# Reshaping a nanobody against a FeoA-like protein

Our target is a ferrous iron transporter FeoA-like domain-containing protein from Flammeovirga, or possibly one domain of it. The site spans a helix, neighbouring strands and loops.

Target sequence: MISLDTLPIGVVGIISEFSDKVVGSRLIELGLYPGKRIQVVRKAPFNGGLYIKSDKNAFAIGLTEAKSVFTTTD

Starting nanobody: QVQLQESGGGLVQAGGSLRLSCAASGQISLIQAMGWFRQAPGKEREFVALITWSRGSTYYADSVQGRFTISRDNAETTVYLQMNSLKPEDTAVYYCAALLDARRPSSDEFVYWGQGTQVTVSS

Backbone model:
Amino acid sequence: MISLDTLPIGVVGIISEFSDKVVGSRLIELGLYPGKRIQVVRKAPFNGGLYIKSDKNAFAIGLTEAKSVFTTTD
Amino acid sequence: QVQLQESGGGLVQAGGSLRLSCAASGQISLIQAMGWFRQAPGKEREFVALITWSRGSTYYADSVQGRFTISRDNAETTVYLQMNSLKPEDTAVYYCAALLDARRPSSDEFVYWGQGTQVTVSS
């Protein structure tokens, strides 16, 4: 497993776990739940966060929050 | 395929408790998480609670935090929702969901749903 902040741009990850309960619950309510495909589209400069997508939805997420999202890759 | 069987719904007075159960069968080795969603009349289906298989982490919607507890049976693929301090606003059809690994080839279906169990909370 690797955290979302370390997932390379354009690499598809499968959400596995969240280490922060509040972040996890908020993301699940937005449709970003375990088993879902996720991808980093852009990284903001100076560790400013990530732009991520899943299916047709796109989100901005902070770097600290991204560290709490764990993914698996092929 | 995964089949889900819910039980435990019913009518209860406000402030009461109910415990829902959901048993999974079939290709259960593909499950990454299981949980509960609910749909009240005239509303969209909403998230209630989820438990992961990898670490057993639990997640709750804000509206049920502190009142509902999701758990699983370690020996069986069964999840439970203990619902305490029930409110009329909790009235809904509760659906069990199984969430599968989206890397499955040839499959577009990564969420399996139960048939739903009615929970009615009277004032």
């Amino acid at each position: 497993m690797i955290s979302l902040d370390t997932l390379p741009i354009g690499v598809v990850g499968i959400i596995s776990e969240f280490s922060d309960k509040v972040v996890g619950s908020r993301l699940i309510e937005l449709g970003l739940y375990p088993g879902k495909r996720i991808q980093v589209v852009r990284k903001a400069p100076f560790n400013g966060g990530l732009y991520i997508k899943s299916d047709k939805n796109a989100f901005a997420i902070g770097l600290t929050e991204a560290k709490s999202v764990f993914t698996t890759t092929d | 395929q995964v089949q889900l069987q819910e039980s435990g719904g019913g009518l209860v007075q406000a402030g009461g408790s109910l415990r829902l159960s959901c048993a999974a069968s079939g290709q259960i080795s593909l499950i990454q998480a299981m949980g509960w969603f609910r749909q009240a009349p005239g509303k969209e289906r909403e998230f209630v609670a989820l438990i992961t298989w990898s670490r057993g982490s639990t997640y709750y919607a804000d509206s049920v935090q502190g009142r509902f507890t999701i758990s699983r049976d370690n020996a069986e693929t069964t999840v439970y929702l203990q619902m305490n301090s029930l409110k009329p606003e909790d009235t809904a059809v509760y659906y069990c969901a199984a969430l599968l690994d989206a890397r499955r080839p040839s499959s577009d279906e990564f969420v399996y749903w139960g048939q739903g169990t009615q929970v009615t909370v009277s004032s």

Numbering runs sequentially along each chain, without an antibody scheme. Every structure and binding change here is a computer's prediction, and none is an experimental observation.

At the outset, the binder's CDR2 surrounds target E17 and joins the framework against the helix, while CDR3 reaches target Y33, G35 and R37. Each design makes one swap in the parent, our best design so far.

## Q32->Y

We begin in CDR1, where binder Q32 only brushes target I15, S16, P34 and G35. With tyrosine, predicted affinity is essentially unchanged, so the parent stays. The ring packs against target S16, P34 and G35 and hydrogen-bonds to S16, but binder L50 loses target I28, perhaps cancelling the gain.

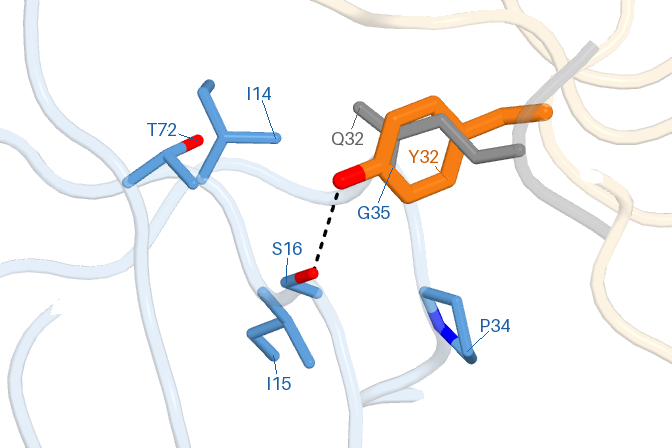
Q32->Y near target S16, P34 and G35, with the old side chain gray, the new one orange and target residues blue. These views use one predicted model apiece and draw its polar contacts as dashes; a bond that most other predictions lack is treated as absent in the text.

## Y59->Q

Binder Y59, in CDR2, lies against target F18, K21, G24, S25 and I28 and hydrogen-bonds to the F18 backbone. Put glutamine there and predicted affinity falls sharply. No reliable pose emerges, probably because this patch needs a nonpolar partner.

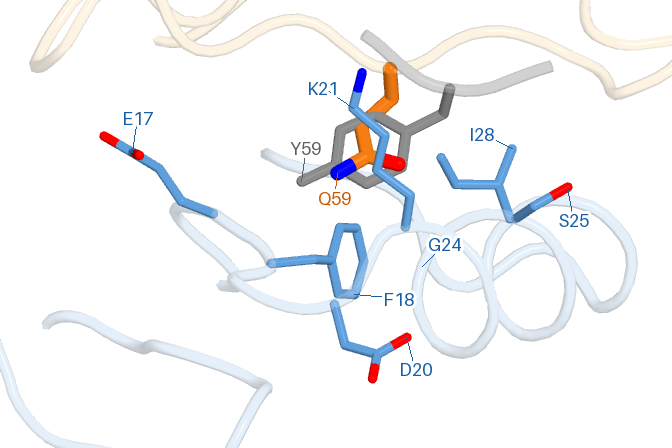
Y59->Q beside target F18, K21, G24, S25 and I28.

## L50->R

Next, arginine replaces CDR2's L50, which rests on target I28 and P34. This design is far less likely to bind, by the model, and cannot be placed with confidence. Burying a long, charged side chain between nonpolar residues is presumably costly.

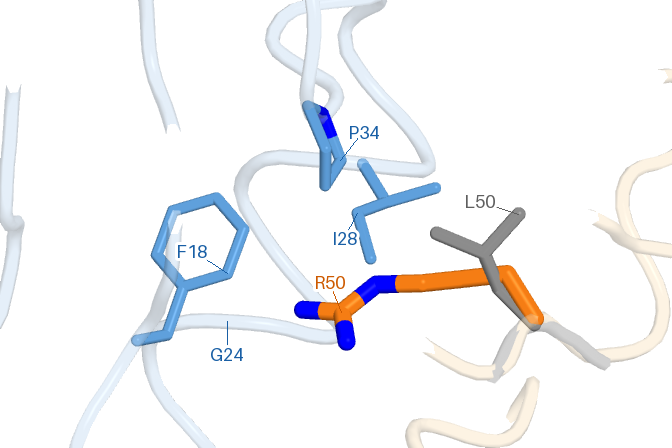
L50->R laid onto the parent's pose, near target I28 and P34.

## F110->N

In CDR3, we swap F110, which just grazes target R37, for asparagine. Predicted affinity rises, and this becomes the parent. N110 only skims target Y33, G35 and K36, while binder T58 gains a hydrogen bond to target K21. Shedding an underused ring may help the binder settle, though the local contacts explain little.

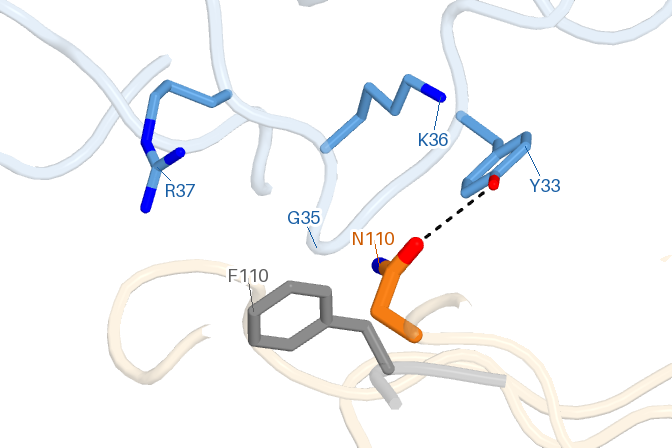
F110->N with target Y33, G35, K36 and R37.

## A33->S

Binder A33 sets its methyl group against target P34, and serine adds a hydroxyl. The predicted effect is negative. S33 hardly reaches the proline, and binder Q32 loses its packing there, suggesting that a polar group suits this spot poorly.

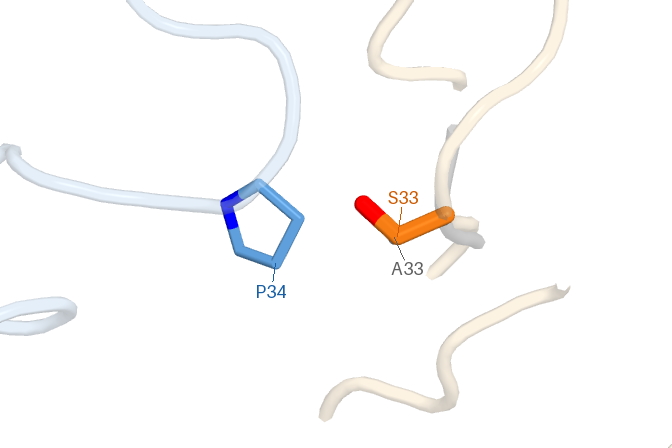
A33->S next to target P34.

## Q32->Y with N110

In the current parent, binder Q32 sits against target P34 and G35. Here tyrosine comes out behind in the prediction. It keeps both contacts and adds target I14, so the contacts alone don't explain the loss.

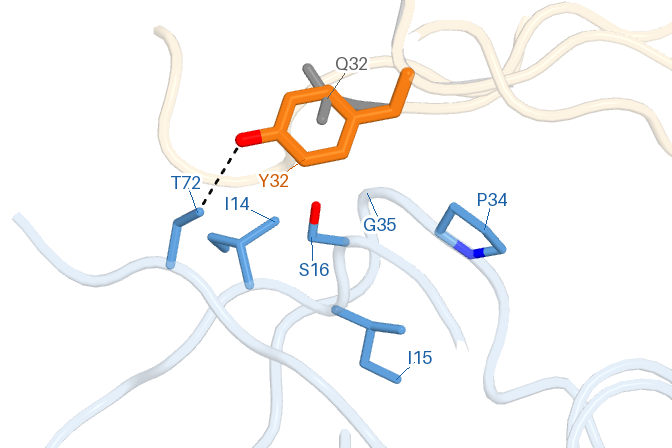
Q32->Y near target I14, P34 and G35.

## R103->I

CDR3's R103 leans on target I14 and forms a salt bridge with target D74. When isoleucine takes over, predicted affinity falls. I103 merely grazes target R37, and binder Q32 loses its packing. The missing charge pair is the likely cost.

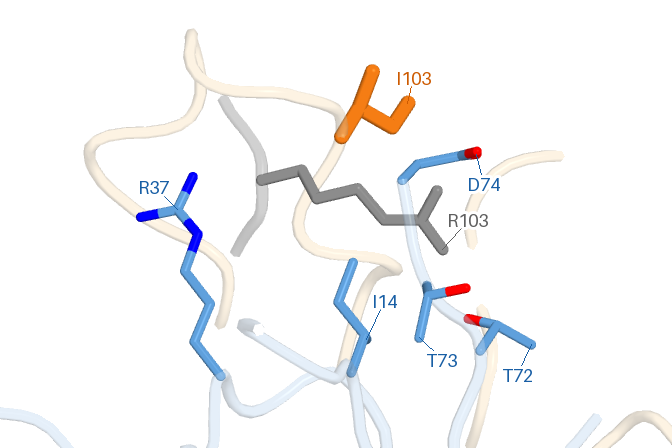
R103->I with target I14, R37 and D74.

## Y59->I

Now isoleucine replaces binder Y59, which covers target F18, K21, G24 and I28 and hydrogen-bonds to the F18 backbone. The design comes out ahead in the prediction, so I59 joins N110 in the parent.

I59 fits against target F18, G24, S25 and I28, and binder S54 gains a hydrogen bond to the backbone of target S16. Compare this with glutamine: nonpolar packing seems to matter more here than the ability to hydrogen-bond.

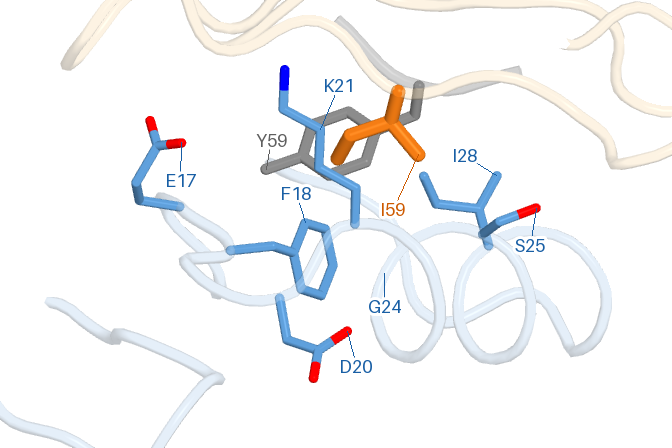
Y59->I against target F18, G24, S25 and I28.

## A33->S with I59 and N110

Binder A33 still rests on target P34 when we try serine in this parent. Predicted affinity falls steeply. S33 keeps that contact and others appear elsewhere, although binder D101 loses target I14. A hydroxyl against a nonpolar ring may be the problem, but the contacts don't account for so large a drop.

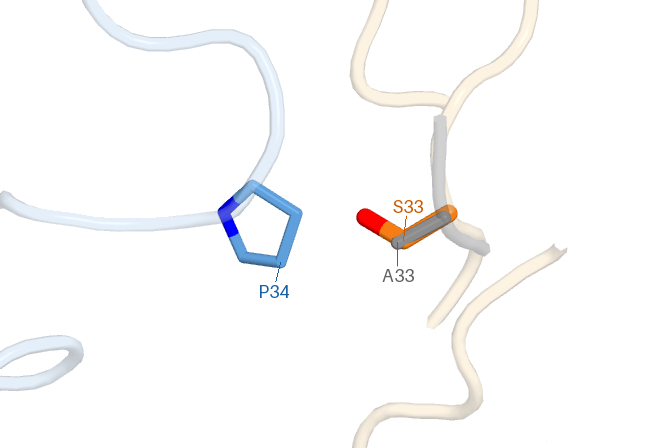
A33->S beside target P34.

## L99->I

In CDR3, L99 touches target Y33 and P34, and we exchange it for its isomer. The predicted effect is strongly negative. I99 holds only Y33, while binder Q32 and D101 lose target P34 and I14, respectively. Branching closer to the backbone probably spoils the fit.

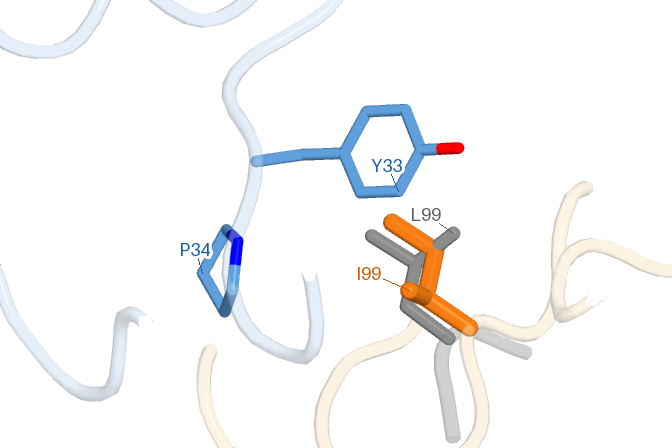
L99->I with target Y33 and P34.

## T52->A

Binder T52, in CDR2, both presses against target E17 and hydrogen-bonds to it. The alanine design comes out far behind in the prediction. It has no dependable pose, plausibly because the carboxylate loses a hydroxyl partner along with some packing.

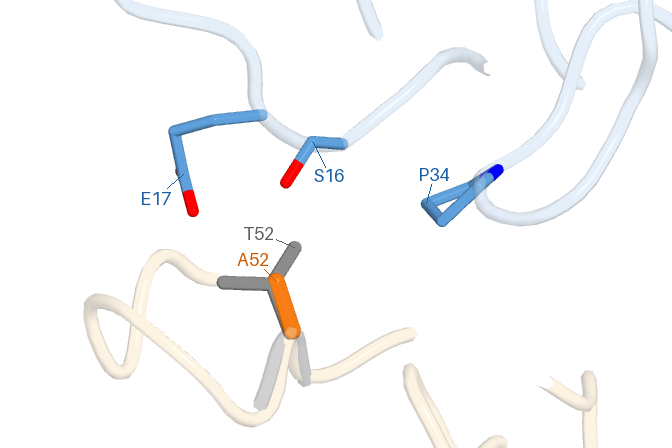
T52->A laid onto the parent's pose, near target S16, E17 and P34.

## Q32->Y with I59 and N110

We return to binder Q32, still against target P34 and G35. With tyrosine, this nanobody is much less likely to bind, by the model. It docks differently, with Y32 on target K21 and G24. The ring may be harder to accommodate in this parent: a swap's effect can depend on its background.

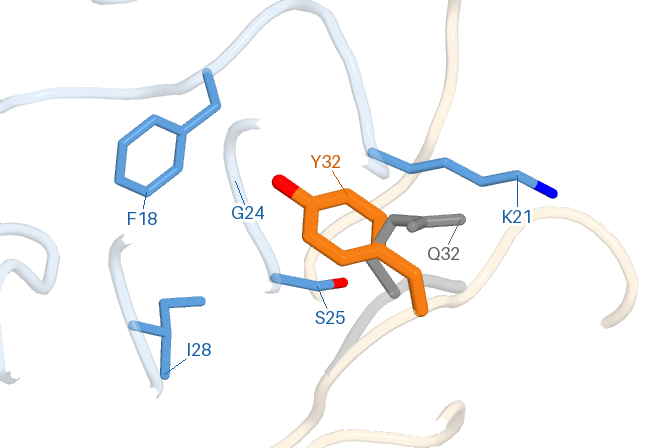
Q32->Y near target K21 and G24, with the parent laid onto the new pose.

## S54->N

CDR2's S54 hydrogen-bonds to target E17 and the backbone of target S16. For asparagine, the predicted effect is negative. N54 touches E17 but makes neither bond, and binder A102 loses its packing on target R37. The longer amide apparently misses the hydroxyl's geometry.

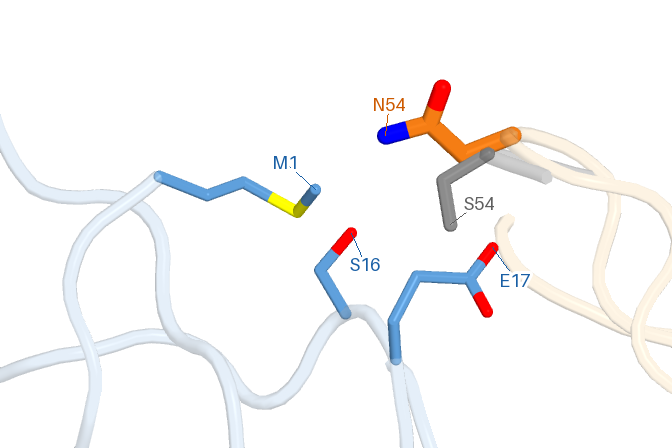
S54->N with target M1, S16 and E17.

## S57->R

Binder S57 also hydrogen-bonds to target E17, and arginine brings a positive charge to this position. Predicted affinity falls a long way, and no convincing pose is found. Opposite charges attract, but there is probably too little room for this one.

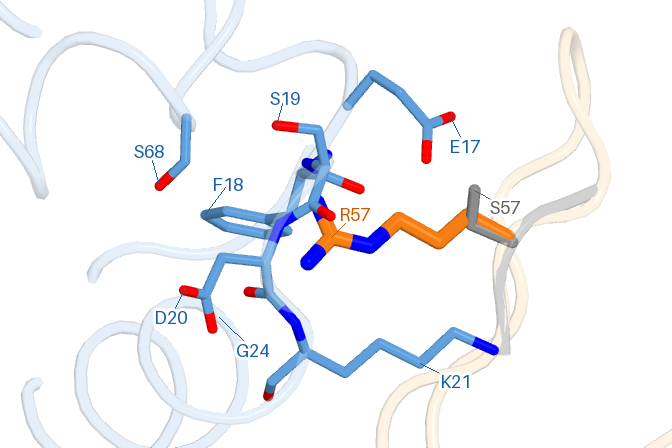
S57->R laid onto the parent's pose, near target E17, F18 and K21.

## P105->I

Here isoleucine replaces CDR3's P105, which has no lasting contact with the target. The design is less likely to bind, by the model. I105 has no lasting contact either, so the interface offers no explanation; proline may help hold the loop's shape.

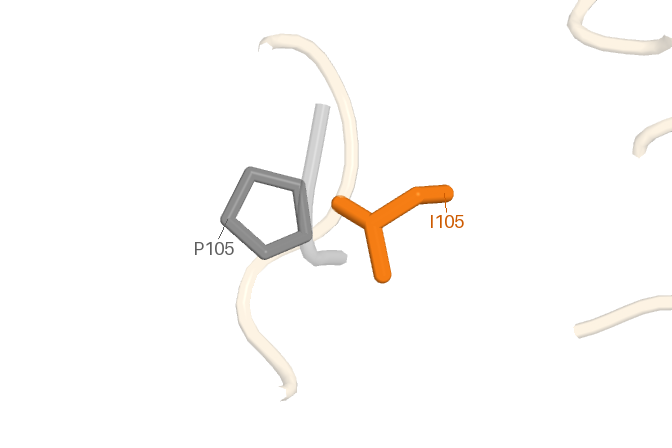
P105->I, with no target residue close enough to draw.

## T52->R

Back at binder T52, we trade the threonine that touches and hydrogen-bonds to target E17 for arginine. The predicted effect is large and negative, and the placement becomes uncertain. Taken with alanine, this suggests a need for a compact hydrogen-bond donor.

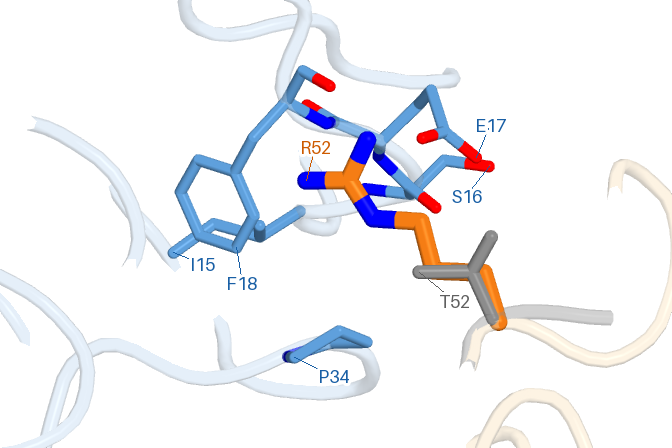
T52->R laid onto the parent's pose, near target S16, E17 and F18.

## L50->A

Alanine shortens binder L50, which bridges target I28 and P34. Predicted affinity falls heavily, with no trustworthy pose. A methyl group presumably cannot span the gap, so both swaps here point to a need for nonpolar bulk.

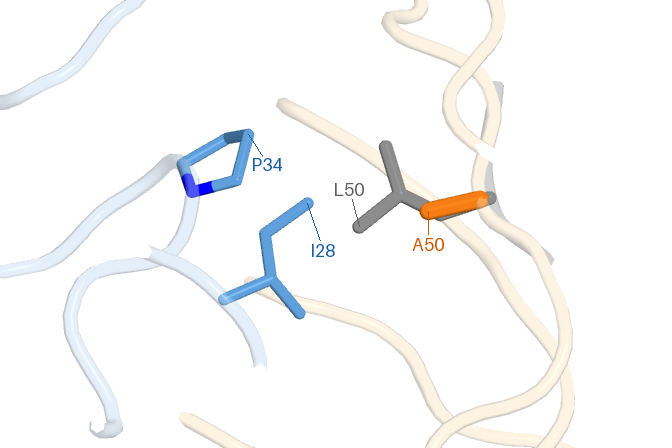
L50->A laid onto the parent's pose, with target I28 and P34.

## T58->G

CDR2's T58 hydrogen-bonds to target K21 through both backbone and side chain. Glycine comes out well behind in the prediction, a large loss that leaves the pose unresolved. It removes the hydroxyl and may also loosen the backbone.

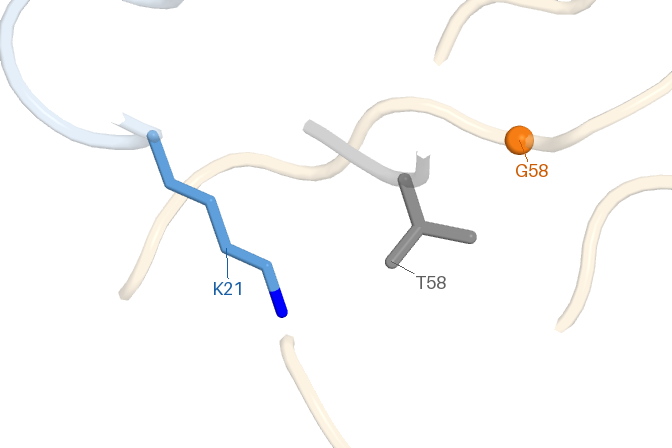
T58->G beside target K21.

## F110->N and Y59->I together

The best design overall carries these two swaps. It comes out far ahead of the start in the prediction, with moderate confidence in its modelled interface.

Final sequence: QVQLQESGGGLVQAGGSLRLSCAASGQISLIQAMGWFRQAPGKEREFVALITWSRGSTIYADSVQGRFTISRDNAETTVYLQMNSLKPEDTAVYYCAALLDARRPSSDENVYWGQGTQVTVSS

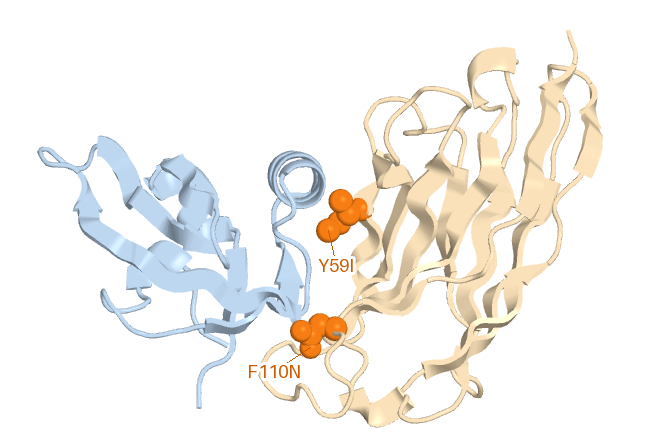
The final complex, target pale blue and binder pale orange, with the side chains from Y59->I and F110->N as orange spheres.

So what does this target want? Around target E17, the predictions favor small hydroxyl side chains at binder positions 52, 54 and 57, with threonine at 58 facing target K21. Across target F18, I28, Y33 and P34, they favor closely fitted nonpolar groups: binder I59, L50, L99 and A33. In CDR3, they prefer R103 opposite target D74, proline at 105, and asparagine over phenylalanine at 110.

In the binder, the predictions argue against arginine at 50, 52 or 57, trimming the side chains at 50, 52 or 58, serine at 33, glutamine at 59, and tyrosine at 32 once N110 is present. Even leucine to isoleucine at 99 is costly in the model, so match the shape as carefully as the chemistry.